Mutations in a minibinder against a deazaflavin-dependent oxidoreductase

The starting design was an 81-residue minibinder with two helices joined by an acidic loop, set against a nitroreductase-family, deazaflavin-dependent oxidoreductase from the Terrabacteria group. All structures and outcomes were computed by prediction rather than measured, and real binding may differ.

Target sequence: MNATRYIAPTGIDPIMNRMFNALPKWGIGVMGSRLLAVRGRSSGEWRTTMVNVLNDVDGTRYLVAPRGRTQWVRNIRVAGGGELRLGRRTEVFTVTEVADADKVPVLRLYLQKWGWEVGKFFEGVTKDATDAELAAIAPGFPVFRIN

Starting binder: SLEELLERLKREMEAQMKALIKLKALLFRLFEDDDDDDDDDDGGVTPEQRREQTAFANFYSDMLEDLIRKIEMYERLRRAQ

A model of the two together, with the target as the first chain:
Amino acid sequence: MNATRYIAPTGIDPIMNRMFNALPKWGIGVMGSRLLAVRGRSSGEWRTTMVNVLNDVDGTRYLVAPRGRTQWVRNIRVAGGGELRLGRRTEVFTVTEVADADKVPVLRLYLQKWGWEVGKFFEGVTKDATDAELAAIAPGFPVFRIN
Amino acid sequence: SLEELLERLKREMEAQMKALIKLKALLFRLFEDDDDDDDDDDGGVTPEQRREQTAFANFYSDMLEDLIRKIEMYERLRRAQ
Repeated sequence: MNATRYIAPTGIDPIMNRMFNALPKWGIGVMGSRLLAVRGRSSGEWRTTMVNVLNDVDGTRYLVAPRGRTQWVRNIRVAGGGELRLGRRTEVFTVTEVADADKVPVLRLYLQKWGWEVGKFFEGVTKDATDAELAAIAPGFPVFRIN
Repeated sequence: SLEELLERLKREMEAQMKALIKLKALLFRLFEDDDDDDDDDDGGVTPEQRREQTAFANFYSDMLEDLIRKIEMYERLRRAQ
């Protein structure tokens, strides 16, 4: 059984797994990329950045900030949501910030999908870390549930 | 034939995926340095830098949307088999 079968699909991940079973895991992780547009907290202008939209097995989606309290985190905390853009497609969304106590399974799943890209920000904590180790770093990693 | 079309689509999708992997790495670097400013909502980039970042991000986003549409078309054609 291919390990990528446990990653929550965006609706196309199972198709990708069947077609491209030799691709590295980071290639499949590209499919979760979206442009995040959030209103600036001071300017009110649209600000864009790139995010990885994490899908859990039950269909719940999350945004994680591996660099911590970035500009987009500060903006989204004020705006309460924004747009996820993919080409001409736009999804308007709102968020609920995840409490530190609830972050551990989300951070583990995030590291499973994108640890190859963002692992450097986690200072040695990996997908295989204990729950206690993940809980210890959780306050430094903002997590938002997409409603 | 339908088999030949499906194989051509598969090769094209693989090539687009490889390009997206490379482009994502470039875009990740472009956005990395400007997210740490704690004063303004744009991280201190100039208007020209912002336009360049937006253009590259839009190019990536368009290619990804096209790949997703191809995957959906591939699945529809496969089911018609």

Helix 1 ran from target Met19 and Phe20 past Val30 to Met50, with binder Lys24 forming a salt bridge to target Glu117. Helix 2 covered target Leu35, Met31 and Leu86, with binder Glu65 paired to target Arg89. Each variant was compared with the parent, the best design up to that point.

The first variant was I21L/I68V/R69D. Binder Ile21 had packed on target Trp26 and Gly27, and Ile68 on target Met31, while Arg69 lay near target Arg88 and Arg89. This sequence was predicted to bind about as tightly as the parent, which was retained. Leu21 reached target Val30 and Trp116, Val68 touched target Leu86, and Asp69 paired with target Arg89. Lost packing on target Met31 may have offset the better charge match.

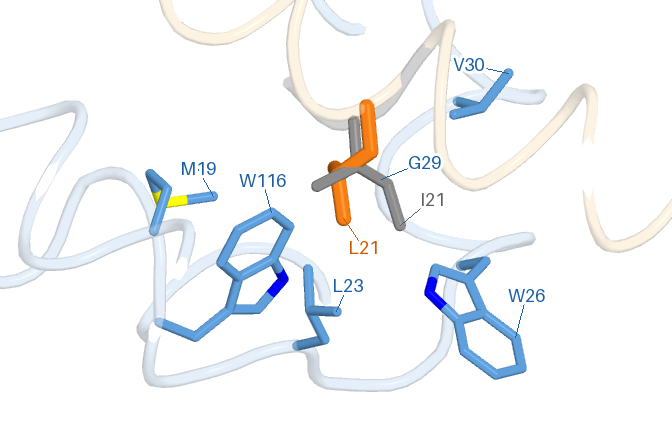
I21L near target Trp26, Val30 and Trp116, with the old side chain gray, the new one orange and target residues blue. Throughout, dashed lines are the polar contacts of just the one model drawn; a bond that most other predictions lack is treated as absent in the text.

E14R/E75A replaced binder Glu14, which rested on target Phe20, and Glu75, which contacted target Ile15 and Arg18. The computed call was no real difference. Both new residues only grazed the target, suggesting that the old contacts, including a salt bridge to Arg18, were dispensable.

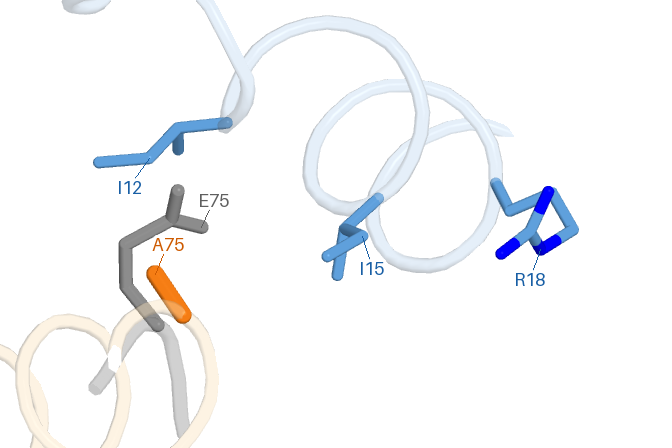
E75A with target Ile12, Ile15 and Arg18.

In F31Y/D33A/D37G, binder Phe31 had touched target Thr49, Asp33 had no steady partner, and the Asp37 backbone bonded to target Gln71. Predicted affinity climbed, and this variant became the parent. Tyr31 hydrogen-bonded to target Thr48 and packed from Thr48 to Met50, while Gly37 kept the backbone bond. Binder Asp35 also engaged target Arg67 and Gln71. The added hydroxyl plausibly suited this polar edge, although no mutation was tested alone.

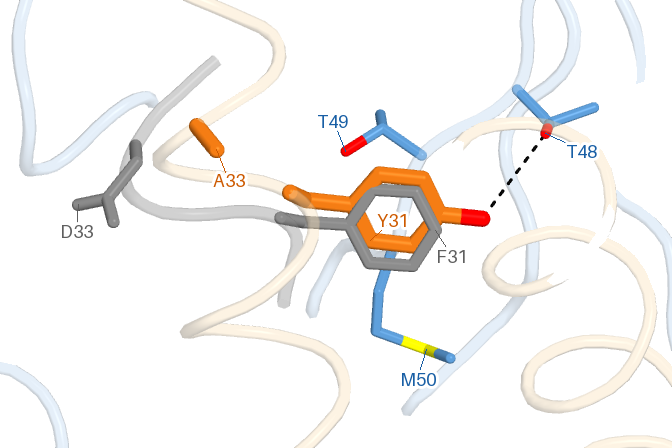
F31Y and D33A with target Thr48, Thr49 and Met50.

Y60W/L64Q altered binder Tyr60, which hydrogen-bonded to target Ser33 and packed on Met50, and Leu64, which lay against target Val30, Met31 and Leu86. The pair made modelled binding weaker. The binder shifted, Trp60 packed without the Ser33 bond, and Gln64 bonded to the target backbone. A bulkier ring or an amide in this greasy patch may have fitted poorly.

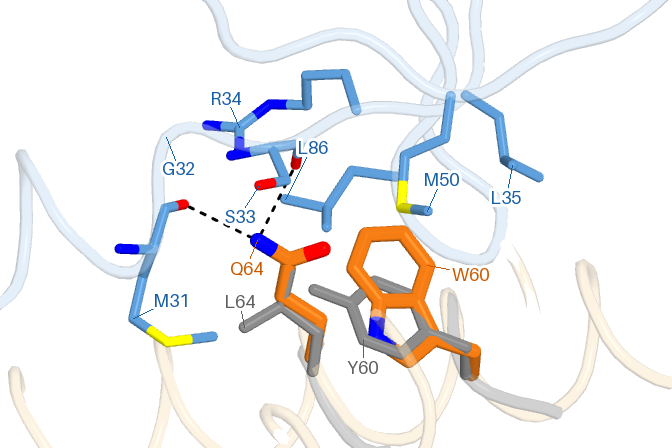
Y60W and L64Q with target Met31, Ser33, Leu35, Met50 and Leu86.

D39E/L64P/R78S changed binder Leu64 along with Asp39, whose backbone bonded to target Arg41, and Arg78, which touched target Ile15. So edited, the binder was expected to bind far less strongly. It could not be placed reliably, perhaps because proline disrupted helix 2 at a packing position.

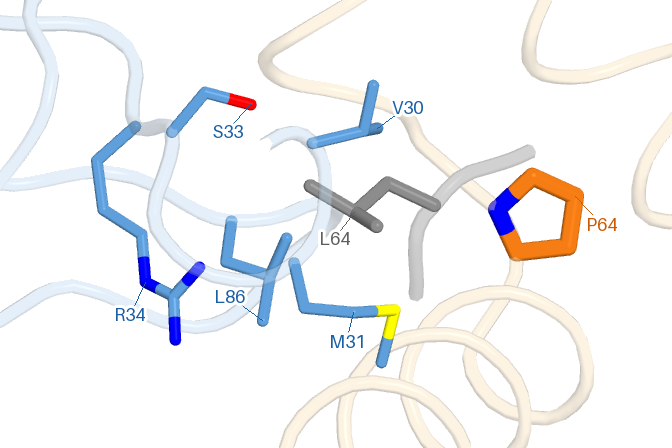
L64P laid onto the parent's pose, with target Val30, Met31 and Leu86.

D34R/A57P replaced binder Asp34, which skimmed target Thr48 and Gln71, and Ala57, which packed on target Leu35. These mutations compromised predicted affinity. Arg34 and Pro57 made only glancing contacts, and binder Tyr31 lost its bond to target Thr48. Proline, lacking a backbone NH, may have distorted the helix.

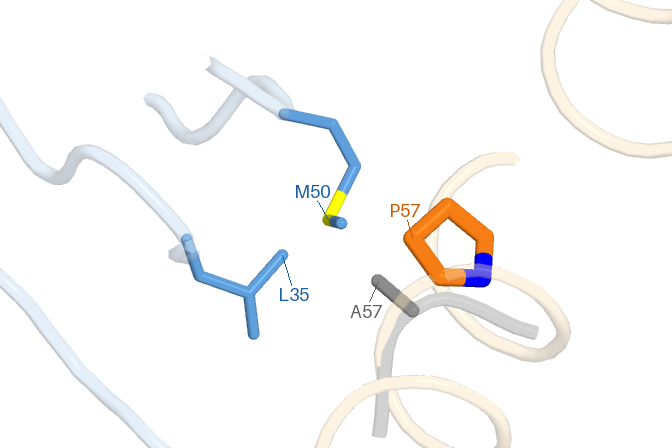
A57P with target Leu35 and Met50.

M17Q/Y31M/Y60D removed binder Met17 from target Gly27 and Met31, together with the tyrosines flanking target Met50. The resulting sequence bound far more loosely in the model. No dependable pose emerged, probably because both helices lost hydrophobic anchors at once.

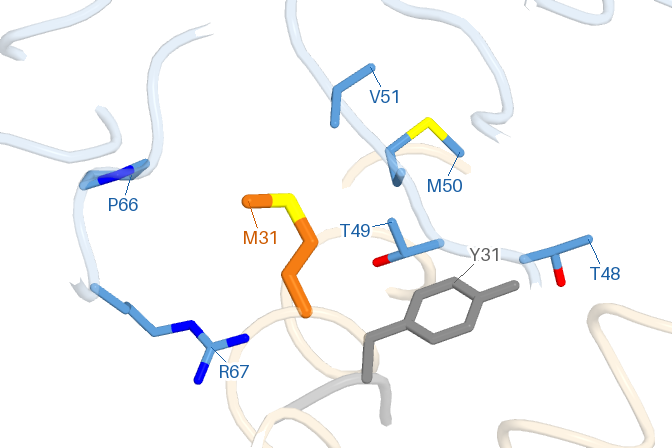
Y31M laid onto the parent's pose, with target Thr48, Thr49 and Met50.

E32N/D35N neutralized binder Glu32, which lay against target Arg67, and Asp35, which formed a salt bridge with that arginine and contacted target Thr70 and Gln71. The prediction came out worse. The binder moved, Asn32 kept a backbone bond to target Arg67, and Asn35 disengaged. Because the amides are similar in size to the acids, lost charge was the likely cause.

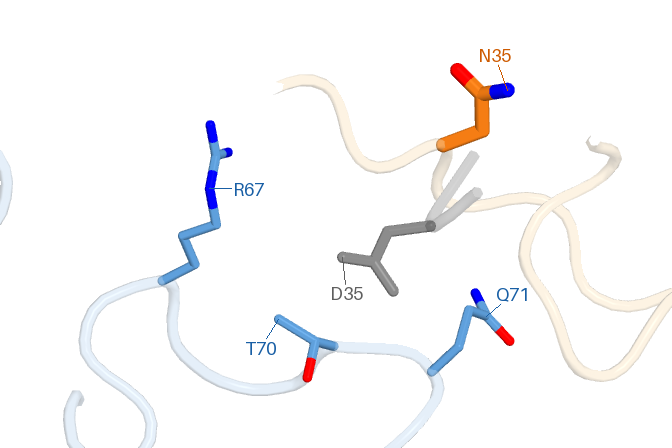
D35N with target Arg67, Thr70 and Gln71.

In D40N/Y60L, binder Asp40 had bonded to the backbone of target Arg41 and Ser42, and Tyr60 had contacted target Ser33 and Met50. Computed affinity fell steeply. In a shifted pose, Asn40 bonded to target Ser42 and Leu60 touched only target Met50, while binder Phe28 lost Met50. The ring at position 60 may have supported neighbouring contacts.

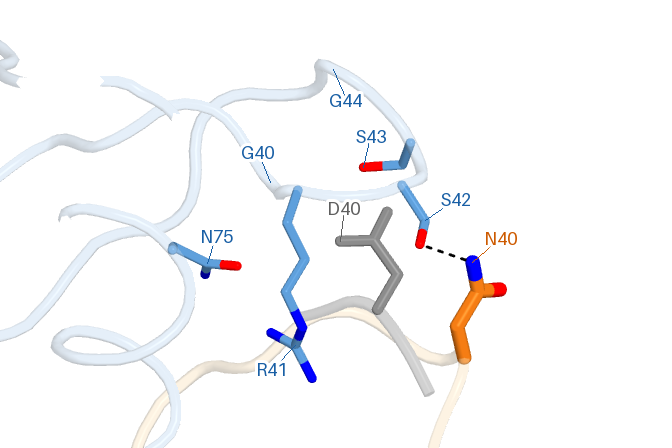
D40N with target Gly40, Arg41 and Ser42.

I21L/D41Y/E65K changed binder Ile21, on target Trp26, and two acids: Asp41, paired with target Arg47, and Glu65, paired with target Arg89. It made predicted binding much weaker. The pose changed, Leu21 met target Val30 and Trp116, and both salt bridges vanished. Since I21L had appeared in a neutral variant, the charge changes were likelier causes, particularly lysine facing arginines.

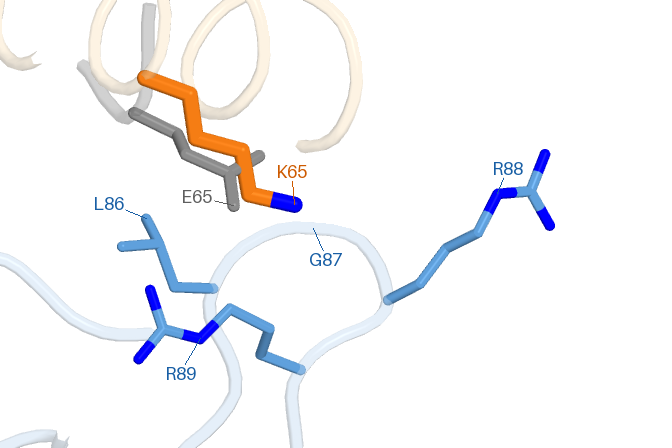
E65K with target Leu86, Gly87, Arg88 and Arg89.

E32W/L64I replaced binder Glu32, beside target Arg67, and Leu64, in the patch around target Met31. The model indicated that the binder would then hold much less strongly. It repositioned, with Trp32 on target Thr49 and Met50 and Ile64 on target Ser33 and Leu86, and binder Asp35 lost its salt bridge. Either tryptophan's bulk or isoleucine's branching could have displaced it.

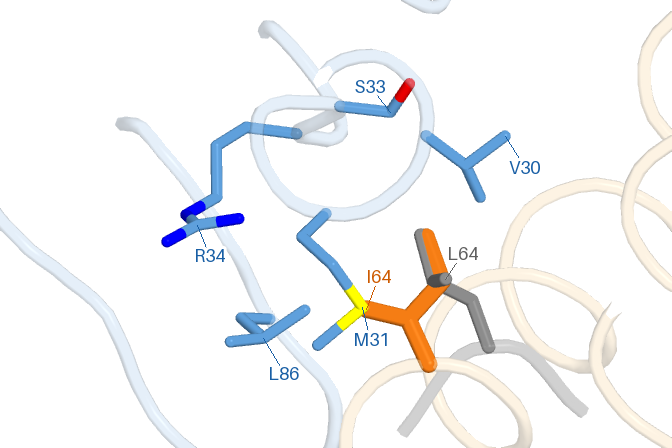
L64I with target Val30, Met31, Ser33 and Leu86.

Y60F/L67M removed the binder Tyr60 hydroxyl that bonded to target Ser33 and replaced binder Leu67, which just reached target Met31. Predicted affinity was roughly conserved, and the parent stood. Phe60 packed on target Val30, Ser33 and Met50, and Met67 on target Phe20 and Met31. The ring apparently mattered more than its hydroxyl, although Met67 could have masked a loss.

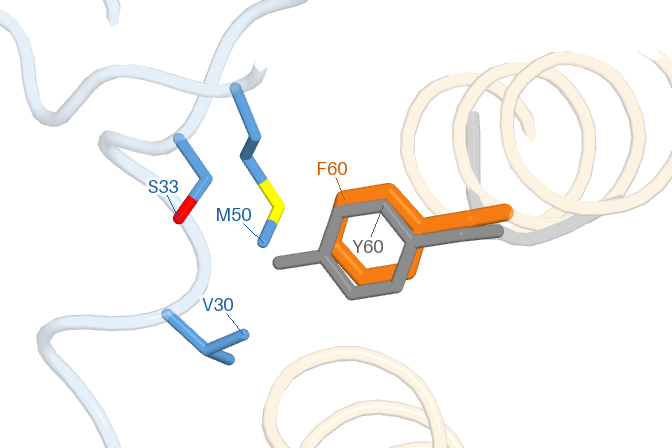
Y60F with target Val30, Ser33 and Met50.

In M17D/I21L/V45L, binder Met17 had packed on target Gly27 and Met31, Ile21 had touched target Trp26, and Val45 had no lasting contact. This sequence was computed to bind much more loosely. The binder slid, bringing Asp17 to target Trp26 and Leu21 to target Gly29 and Val30, while Leu45 stayed free. A carboxylate on this nonpolar surface was probably costly.

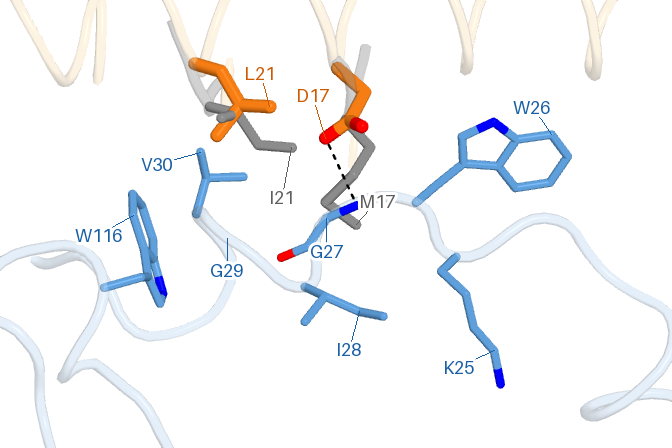
M17D and I21L with target Trp26, Gly27, Gly29 and Val30.

S61E/E75D altered binder Ser61, which touched target Leu35 and bonded to the Gly87 backbone, and Glu75, which in this parent lay near target Asp13. The modelled result was far worse. The pose shifted, Glu61 merely packed on target Gly87, and Asp75 had no steady partner. As position 75 had tolerated alanine, crowding at position 61 seemed the better explanation.

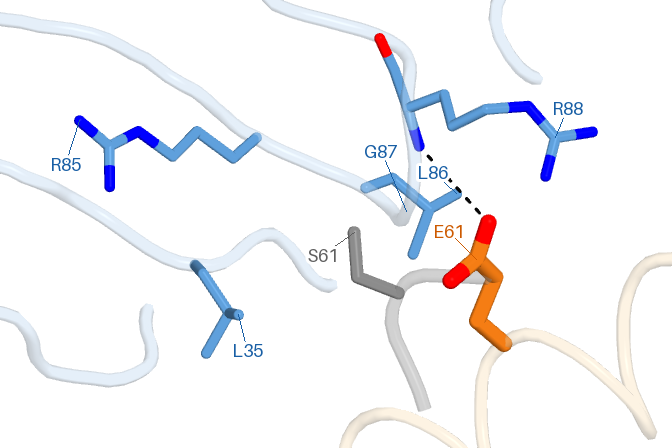
S61E with target Leu35, Leu86 and Gly87.

M17P/F28M replaced binder Met17, on target Gly27 and Met31, and Phe28, on target Met50 and Glu117. Expected affinity dropped sharply. Pro17 touched only target Leu23, and Met28 only target Met50. Reduced packing and a proline within helix 1 could both have contributed.

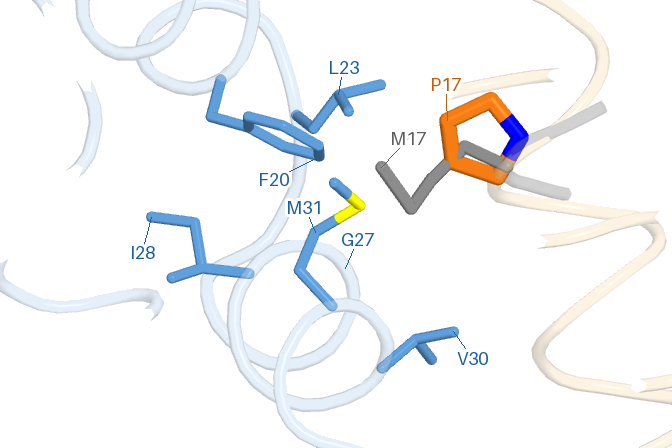
M17P with target Leu23, Gly27 and Met31.

R69D/E72M changed binder Arg69 and Glu72, neither of which held a steady target contact in the parent. The pair made predicted binding stronger and was carried forward. Asp69 formed a salt bridge with target Arg89, Met72 and binder Ile71 packed on target Ile12, and binder Tyr74 met target Met19. Charge matching and extra nonpolar cover may both have helped. R69D had earlier appeared in a neutral variant, so its own share was uncertain.

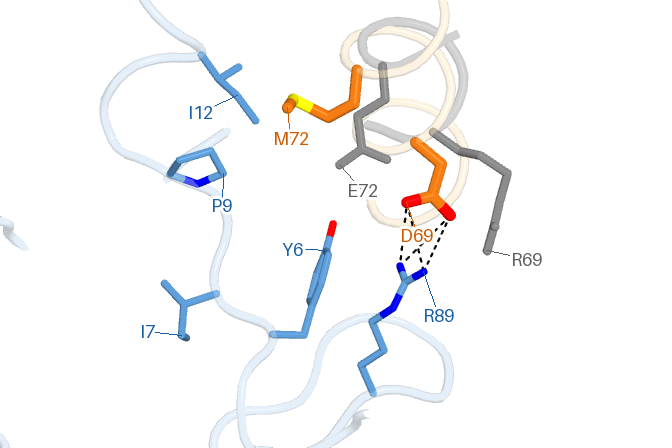
R69D and E72M with target Ile12 and Arg89.

F28H/L67Y/Y74F replaced binder Phe28, on target Met50 and Glu117, Leu67, at the edge of target Met31, and Tyr74, on target Met19. With these mutations the binder was expected to bind far less strongly. His28 kept target Met50 and hydrogen-bonded to Glu117, but Tyr67 made little contact and Phe74 none that lasted. Binder Leu64 also left target Met31, so lost packing may have outweighed the new bond.

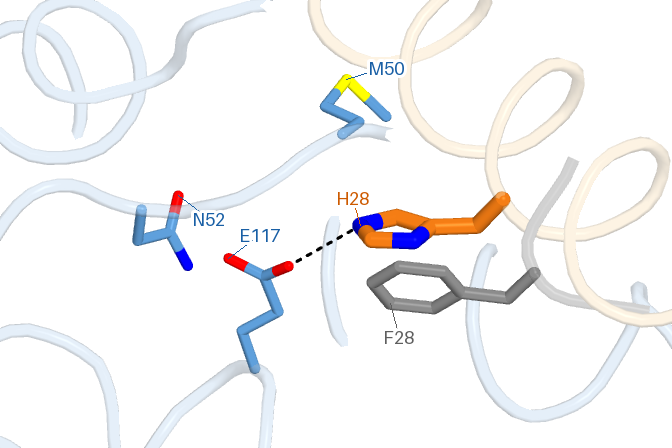
F28H, from F28H/L67Y/Y74F, with target Met50, Asn52 and Glu117.

F28H/L67Y made the same replacements near target Met50 and Met31 while keeping binder Tyr74. Modelled affinity was compromised, though less severely. His28 again bonded to target Glu117, and binder Leu64 again lost target Met31. The comparison suggested that the Tyr74 hydroxyl helped in this background, although the contacts did not show how.

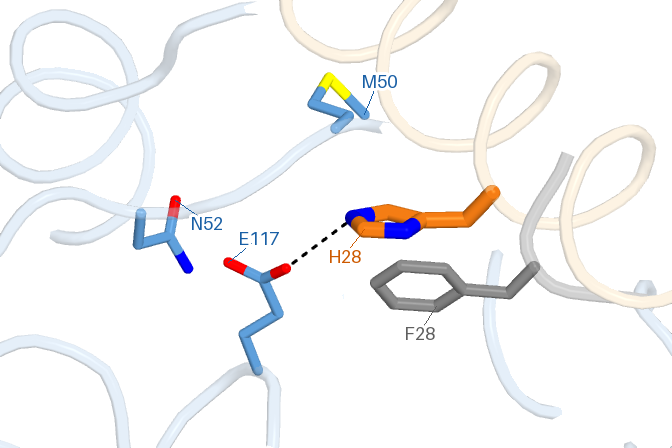
F28H, from F28H/L67Y, with target Met50, Asn52 and Glu117.

In D42Q/Y60M/I68F, binder Asp42 had no steady partner, Tyr60 had contacted target Ser33 and Met50, and Ile68 had packed on target Ile12, Met31 and Leu86. The sequence was predicted to bind far more loosely. Gln42 remained free, Met60 kept only target Met50, and Phe68 only target Leu86. Binder Tyr31 also lost target Thr48. Removing the ring at position 60 or overfilling position 68 could account for this.

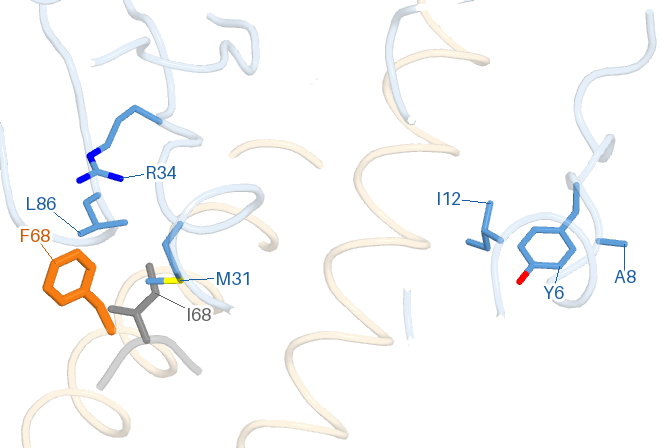
I68F with target Ile12, Met31 and Leu86.

The best design overall carried F31Y/D33A/D37G/R69D/E72M. It was predicted to bind better than the starting design, with a confidently modelled interface.

Final binder: SLEELLERLKREMEAQMKALIKLKALLFRLYEADDDGDDDDDGGVTPEQRREQTAFANFYSDMLEDLIDKIMMYERLRRAQ

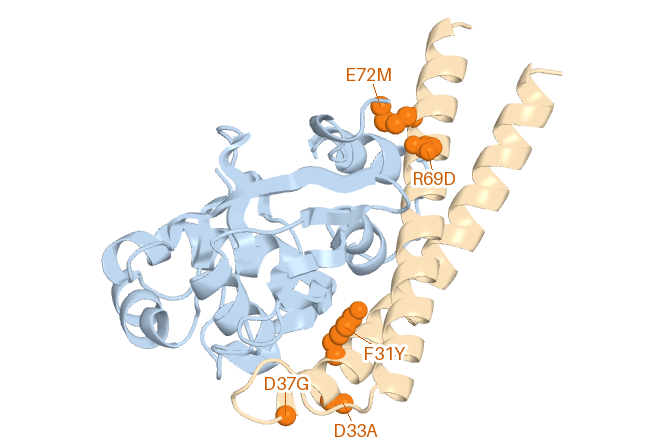
The final complex, with the target pale blue, the binder pale orange and side chains that differ from the start as orange spheres.

Although mutations were always tested in groups, the predictions favored a hydrophobic core with well-matched polar edges. Around target Thr48 to Met50, they favored binder Phe28, Tyr31 and either tyrosine or phenylalanine at position 60. Along the nonpolar surface from target Ile12 to Met31 and Leu86, they favored binder Met17, Leu64, Ile68 and Met72, with Tyr74 retained. Small residues suited binder positions 57 and 61 beside target Leu35. Acids were favored at binder positions 32 and 35, facing target Arg67, and at 65 and 69, facing target Arg89. Binder Lys24 paired with target Glu117 but was never varied.

Binder positions 14, 21 and 75 appeared more tolerant. The predictions disfavored variants with prolines in the helices, polar residues at positions 17 or 64, nonaromatic residues at 60, added bulk at 61 or 68, or loss of the acids paired with target Arg67 and Arg89.